Scientist: A histidine stands out from a loop beside the strands of our target, the mRNA interferase MqsR from Pseudomonadota. The target sequence is MEKGTPHCKLPVVKALVEAGQVRATASAFSGARDLGIDDLDGMCAVVLALTGADFYKSMTTHADHRVWQDVYRGKTPCGDEVYLKLTVIDGVLIVSFKEL

The starting nanobody is QVQLQESGGGLVQAGGSLRLSCAASGRTFSKYNMGWFRQAPGKEREFVATINAKSGDTYYTDSVKGRFTISRDNAKNTVYLQMNSLKPDDTAVYYCAASDIPNPLGDDEDYYDYWGQGTQVTVSS

Here is the predicted structure of the unmutated complex.
């Protein structure tokens, strides 16, 4: 399923990230590295720079329609466009972080 | 941290059956959601089946529903894929995968941080 509004409000996501309640998948770390971002702090900087205008969509998988993921089109400090998919499961999980 | 090793692959005629096993080692197996993915030559890896650690719920890609069954035995740290009514289109390398993320999004491989090396399944016509 998909929807055009964030499932978790961006200020809430940013507050969790600022509190250190954030992690990333191995896939997200790999994509970040391809964009010149070597650690979680660098990925978090991209999340903290997001605005509502960067929101793209919210979506579930076919396996579990109860768990929503918010997708943003962010930017690295160098200006590269980032497909950033996140969800809130016991803090923020950065699921995907890759060049658009 | 978990290490995964698939076994049970091989050559089988169409309509036949095969059972894949995935042995897990390392930390507590029972907390991991487990999945099977497959990759045919020249194609992208695709989702096959998943089983949730907490609920035991299963989910299958449409092309295998009714033919494949995922199951797990936590006492043996093993997940299985029973494959019945095999078709030539099922020919692929089958990968076992694990996620320690609660309620994983079954068909999204980005959630699975741990992968086996794969086992070849070949279904002849």
């Amino acid at each position: 399923m998909e929807k055009g509004t964030p499932h978790c409000k961006l200020p809430v996501v940013k507050a969790l990230v600022e509190a250190g309640q954030v992690r990333a998948t191995a896939s997200a770390f790999s994509g970040a590295r391809d964009l010149g971002i070597d650690d979680l702090d660098g990925m978090c900087a991209v999340v903290l720079a997001l605005t509502g205008a960067d929101f793209y969509k919210s979506m579930t998988t076919h396996a579990d329609h109860r768990v929503w993921q918010d997708v943003y089109r962010g930017k690295t400090p160098c200006g590269d466009e980032v497909y950033l998919k996140l969800t809130v499961i016991d803090g923020v999980l950065i699921v995907s972080f890759k060049e658009l | 941290q978990v290490q995964l090793q698939e076994s049970g692959g091989g050559l089988v005629q169409a309509g036949g059956s095969l059972r894949l096993s995935c042995a897990a080692s390392g930390r507590t197996f029972s907390k991991y959601n487990m999945g099977w993915f497959r990759q045919a030559p020249g194609k992208e890896r695709e989702f096959v089946a998943t089983i949730n650690a907490k609920s035991g719920d299963t989910y299958y890609t449409d092309s295998v529903k009714g033919r494949f069954t995922i199951s797990r035995d936590n006492a043996k740290n093993t997940v299985y894929l029973q494959m019945n009514s095999l078709k030539p289109d099922d020919t692929a390398v089958y990968y076992c995968a694990a996620s320690d993320i609660p309620n994983p999004l079954g068909d999204d491989e980005d959630y699975y941080d741990y992968w086996g090396q794969g086992t070849q399944v070949t279904v002849s016509s």

Colleague: Every structure and binding effect here is computed, not measured. Numbering runs sequentially along each chain. The binder's CDR3 supplies most contacts, while its CDR2 Tyr59 rests against that target histidine, His62, and neighbouring Ala63.

Scientist: What does P102G do in CDR3?

Colleague: It comes out ahead in the prediction and becomes the baseline. Proline's packing on target Ile89 gives way to a backbone hydrogen bond with target Arg23, which binder Asn103 now bonds to as well. Glycine may let this version of the loop settle differently.

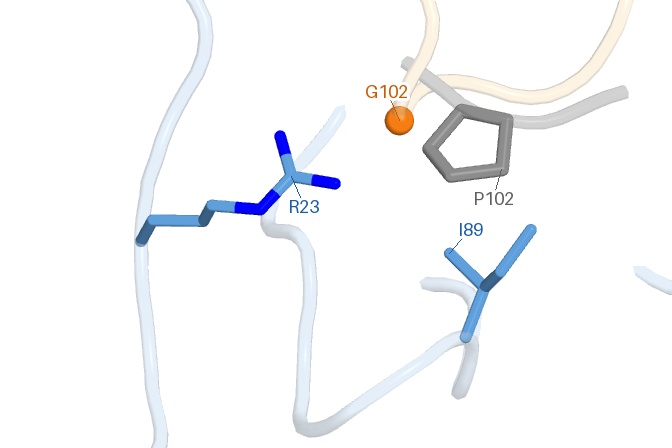
P102G near target Arg23 and Ile89, with the old side chain gray, the new orange and target residues blue. Dashes in these pictures mark polar contacts in a single prediction; a bond that most other predictions lack is treated as absent in the text.

Scientist: And adding I101F, P104V and D108E?

Colleague: Predicted binding is improved, and all three are kept. Ile101 had no stable contact, whereas Phe101 lies against target Arg23, Thr25 and Leu93. Val104 only grazes target Val67 and Ile89, where proline packed, and Glu108 preserves the salt bridge to target Lys85. Arg23 trades its bonds to binder Gly102 and Asn103 for a salt bridge with binder Asp100. This round cannot apportion credit.

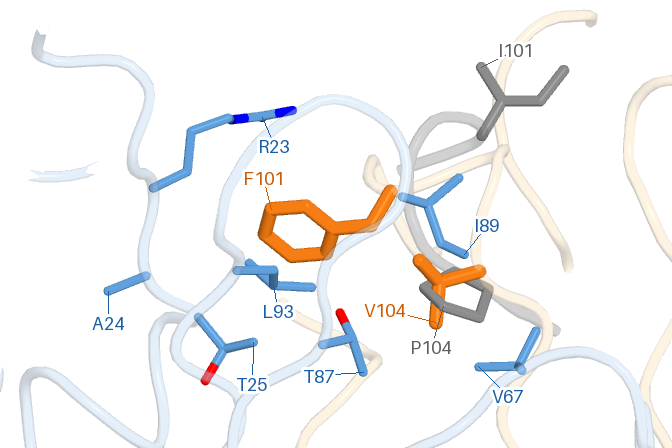
I101F and P104V near target Arg23, Thr25, Val67, Ile89 and Leu93.

Scientist: What about D110Q?

Colleague: It falls far behind in the prediction. Glutamine keeps the backbone bond to target Thr25 but loses aspartate's hydrogen bonds to target Ser27 and Ser96. Those serines probably suit a short carboxylate better than a longer, neutral amide.

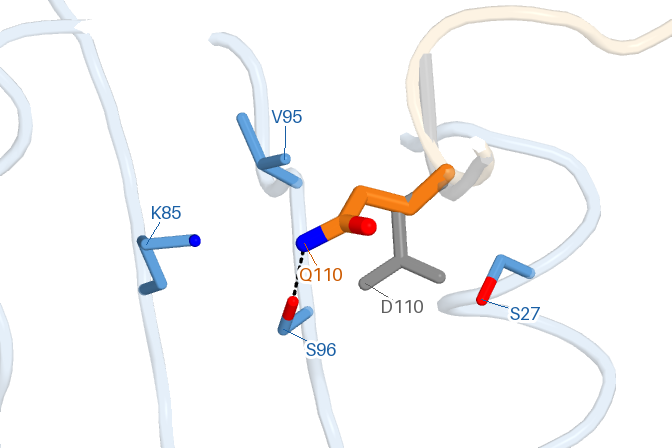
D110Q near target Ser27, Val95 and Ser96.

Scientist: How do K31R, K54S and Y111F fare?

Colleague: Predicted binding is essentially unchanged, so the baseline stays. Binder positions 31 in CDR1 and 54 in CDR2 make no lasting contact either way. Phe111 still packs on target Thr61, Gln69 and Val95, but loses tyrosine's Leu93 contact and hydrogen bond to Gln69. Binder Glu108 now bonds to Gln69, perhaps compensating.

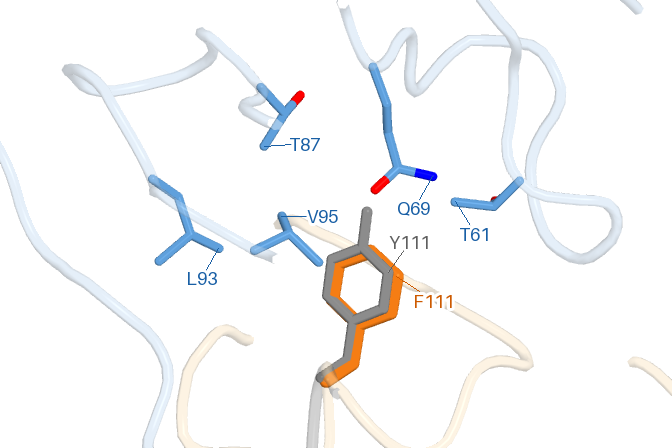
Y111F near target Thr61, Gln69, Leu93 and Val95.

Scientist: And L105F, G106F and D113Q?

Colleague: They underperform badly in silico, with no reliable binding arrangement. In the baseline, Leu105 packs on target Ala63, Gly106 skims it, and Asp113 bonds to the backbone of target Ala26. Crowding by the rings or loss of that bond could be responsible.

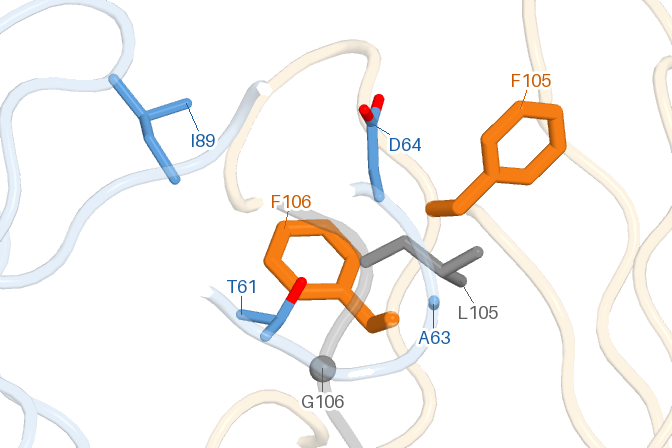
L105F and G106F near target Thr61, Ala63, Asp64 and Ile89.

Scientist: What happens with F101Q, L105I and E108D?

Colleague: Predicted binding is sharply reduced, and the binder cannot be placed with confidence. The edits remove the ring on target Arg23, reshape the side chain on Ala63 and shorten the acid facing Lys85, but their effects cannot be separated.

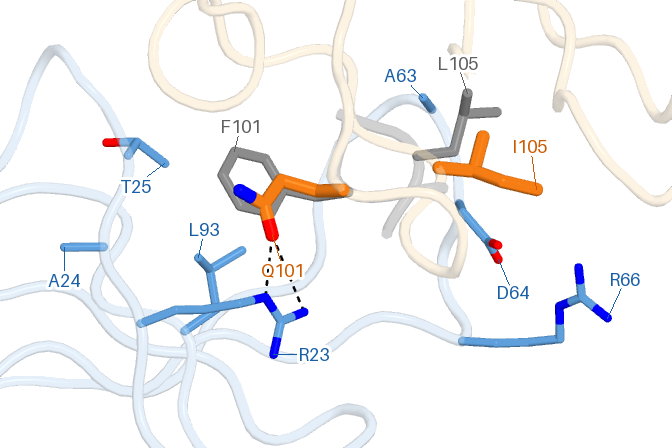
F101Q and L105I near target Arg23, Thr25, Ala63 and Leu93.

Scientist: And F101I alone?

Colleague: It is predicted to diminish binding greatly. Isoleucine reaches target Leu93 but not Arg23 or Thr25, and binder Asp100 loses its salt bridge. A broad, flat ring apparently spans this strand surface better.

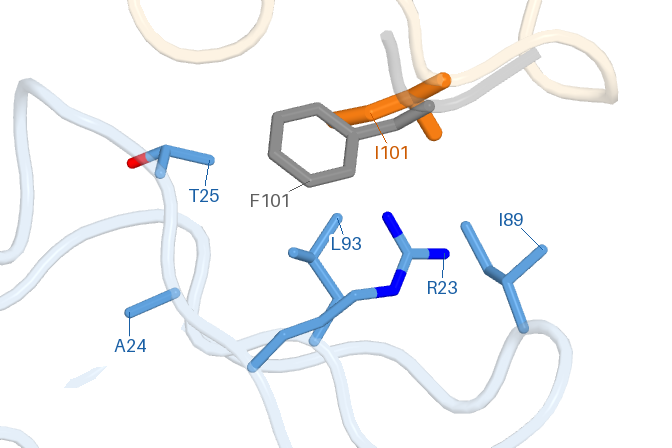
F101I near target Arg23, Thr25 and Leu93.

Scientist: What about K31R by itself?

Colleague: It comes out about level in the prediction and is not kept. Neither positively charged side chain engages the target steadily.

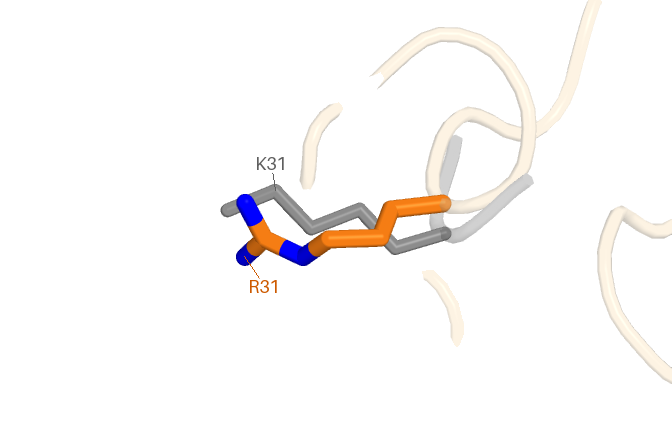
K31R, with no target residue close enough to draw.

Scientist: How does F101V do?

Colleague: It underperforms heavily in silico. Like isoleucine, valine retains only target Leu93. Binder Asp100 keeps its salt bridge this time, which points to lost ring packing as the shared problem.

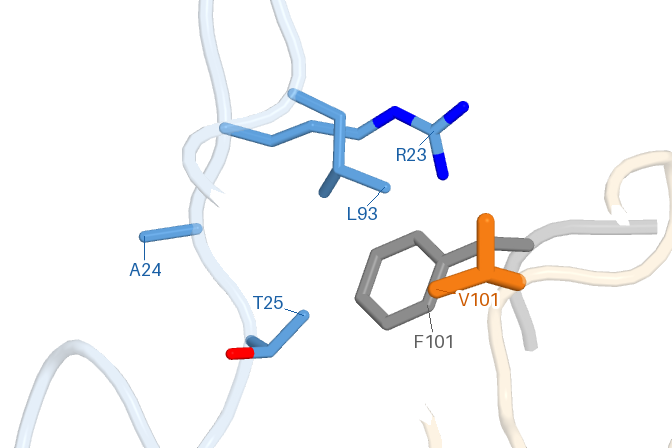
F101V near target Arg23, Thr25 and Leu93.

Scientist: And Y59H, F101Y and D113E?

Colleague: The combination lands far behind in the prediction, without a dependable pose. It alters the side chains on target His62, Arg23 and Ala26 at once, so tyrosine at binder position 101 cannot be judged separately.

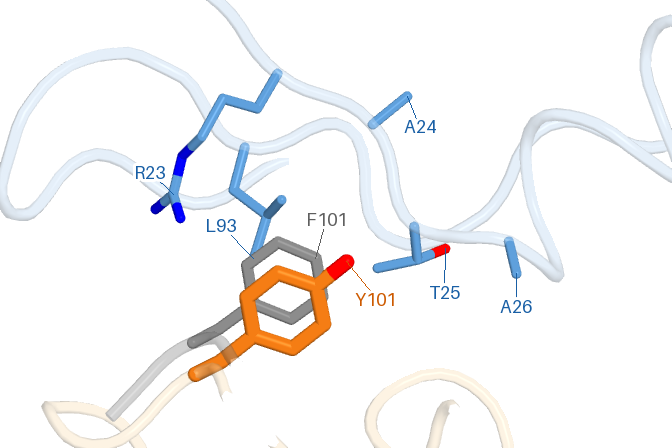
F101Y near target Arg23, Thr25, Ala26 and Leu93.

Scientist: What of K31R, G102P and Y111F?

Colleague: Together they are predicted to boost binding, and they form the new baseline. Positions 31 and 102 hold no steady contact before or after, and Phe111 again cedes the bond with target Gln69 to Glu108. Binder Asp100 adds a backbone bond to target Arg23, and binder Val104 settles on target Leu93.

Scientist: Why would restoring proline help?

Colleague: It may stiffen a loop whose neighbouring residues have changed since the first round. The other edits looked neutral earlier, but proline is not isolated here, so that remains an inference.

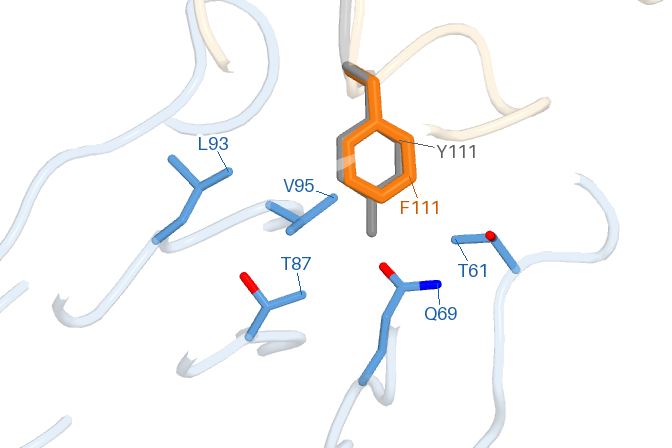
Y111F beside target Thr61, Gln69, Leu93 and Val95.

Scientist: How about S55G, F101I and V104I?

Colleague: Predicted binding drops steeply, and no trustworthy pose emerges. Ser55 in CDR2 had no stable contact, while Phe101 and Val104 shared target Leu93. Losing the ring is a plausible cause, given F101I alone.

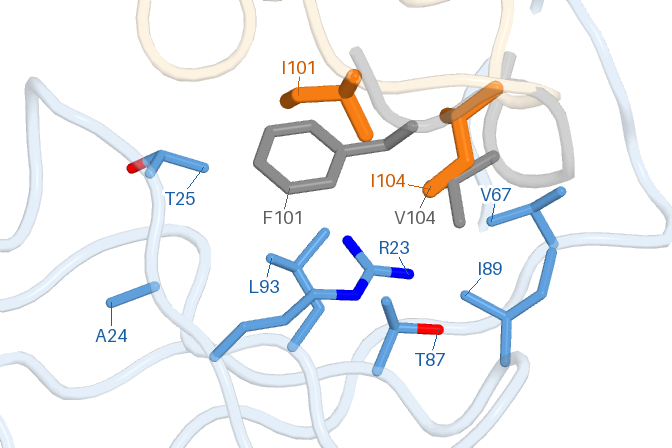
F101I and V104I near target Arg23, Thr25, Val67 and Leu93.

Scientist: And E108Q?

Colleague: It comes out behind in the prediction. Glutamine hydrogen-bonds to target Lys85 but gives up the salt bridge and the bond to target Gln69, while binder Val104 leaves target Leu93. With size nearly constant, charge seems to matter.

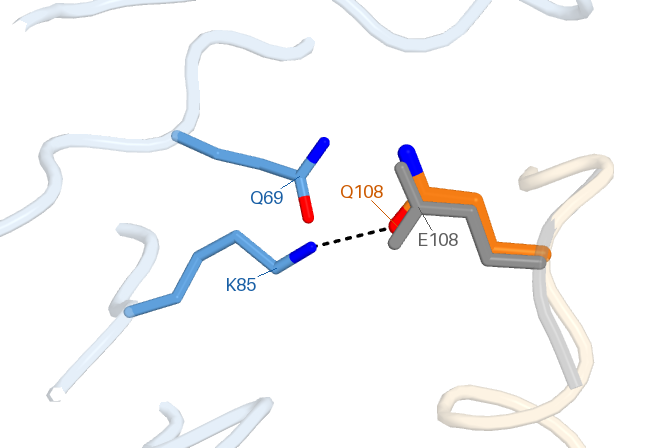
E108Q near target Gln69 and Lys85.

Scientist: What do N103L, G106F and D107S do?

Colleague: They greatly reduce predicted binding. Leu103 and Phe106 turn glancing contacts into packing on target Ile89. However, Ser107 loses aspartate's hydrogen bonds to target His62 and the His62 and Ala63 backbone, and binder Leu105 loses its backbone bond to target Thr61. The added hydrophobic contact apparently cannot replace that network.

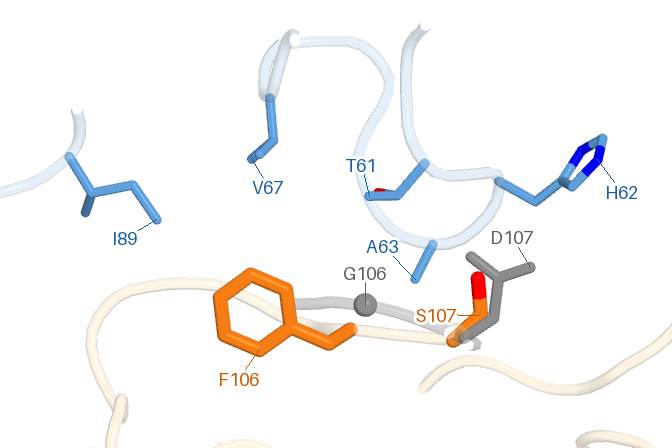
G106F and D107S near target Thr61, His62, Ala63 and Ile89.

Scientist: What about D113E on its own?

Colleague: It underperforms by a wide margin in silico. Aspartate packs on target Thr25 and Ala26 and bonds to the Ala26 backbone, whereas glutamate merely brushes them. The charge is the same, so the extra length probably misplaces the carboxylate at the start of the target helix.

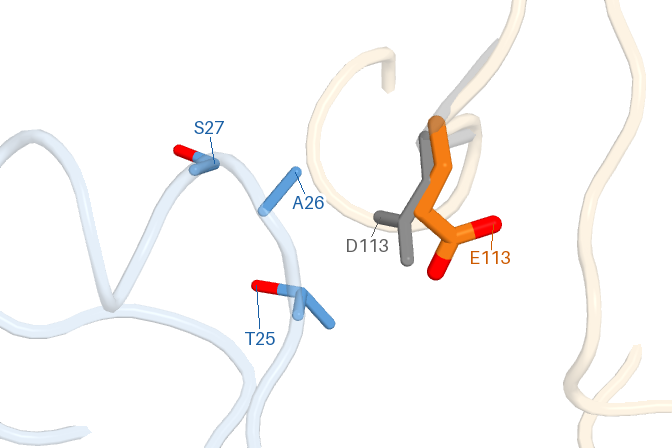
D113E near target Thr25, Ala26 and Ser27.

Scientist: And D100W, N103T and D113L?

Colleague: They are predicted to diminish binding severely, leaving the pose uncertain. Asn103 hardly touched the target, but the aspartates engaged target Arg23 and Ala26 through polar interactions that hydrophobic replacements are unlikely to reproduce.

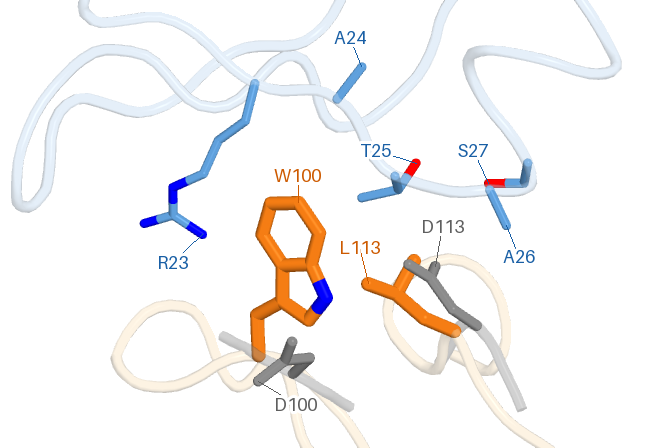
D100W and D113L near target Arg23, Thr25 and Ala26.

Scientist: How do D107S, D110N and F111Q fare?

Colleague: They trail far behind in the prediction, with no convincing placement. They remove the charges facing target His62, Ser27 and Ser96, plus the ring on target Val95. Any of these losses could contribute.

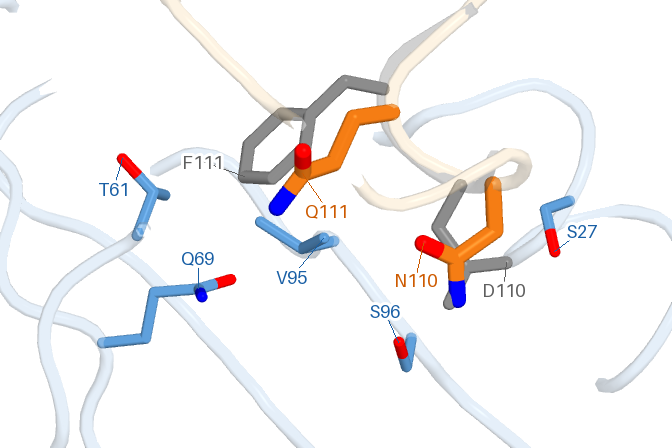
D110N and F111Q laid onto the baseline's pose, near target Ser27, Thr61, Gln69, Val95 and Ser96.

Scientist: Which design is best overall?

Colleague: The baseline from round eleven, which far outperforms the start in silico. It carries K31R, I101F, P104V, D108E and Y111F, with Pro102 restored. Its sequence is QVQLQESGGGLVQAGGSLRLSCAASGRTFSRYNMGWFRQAPGKEREFVATINAKSGDTYYTDSVKGRFTISRDNAKNTVYLQMNSLKPDDTAVYYCAASDFPNVLGDEEDFYDYWGQGTQVTVSS

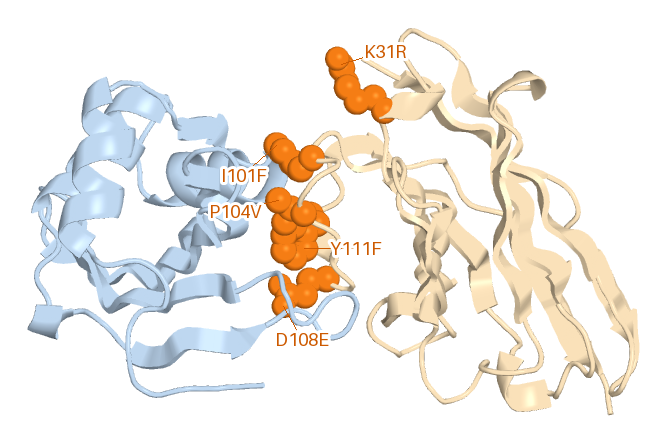
The final complex, with the target pale blue, the binder pale orange and side chains that differ from the start as orange spheres.

Scientist: So what does this target want from a binder?

Colleague: The predictions favor a CDR3 that lays aromatic rings on the target's strands: Phe101 on target Arg23, Thr25 and Leu93, and phenylalanine or tyrosine at 111 on target Gln69 and Val95. Around them, they favor well-fitted acids: Glu108 at target Lys85, short Asp110 at target Ser27 and Ser96, and short Asp113 at the target's Ala26 backbone. Binder Asp100 at target Arg23 and binder Asp107 at target His62 also appear important, though neither is edited alone.

They disfavor smaller aliphatic side chains at 101, longer ones at 110 or 113, neutralizing 108, and trading polar bonds for hydrophobic bulk.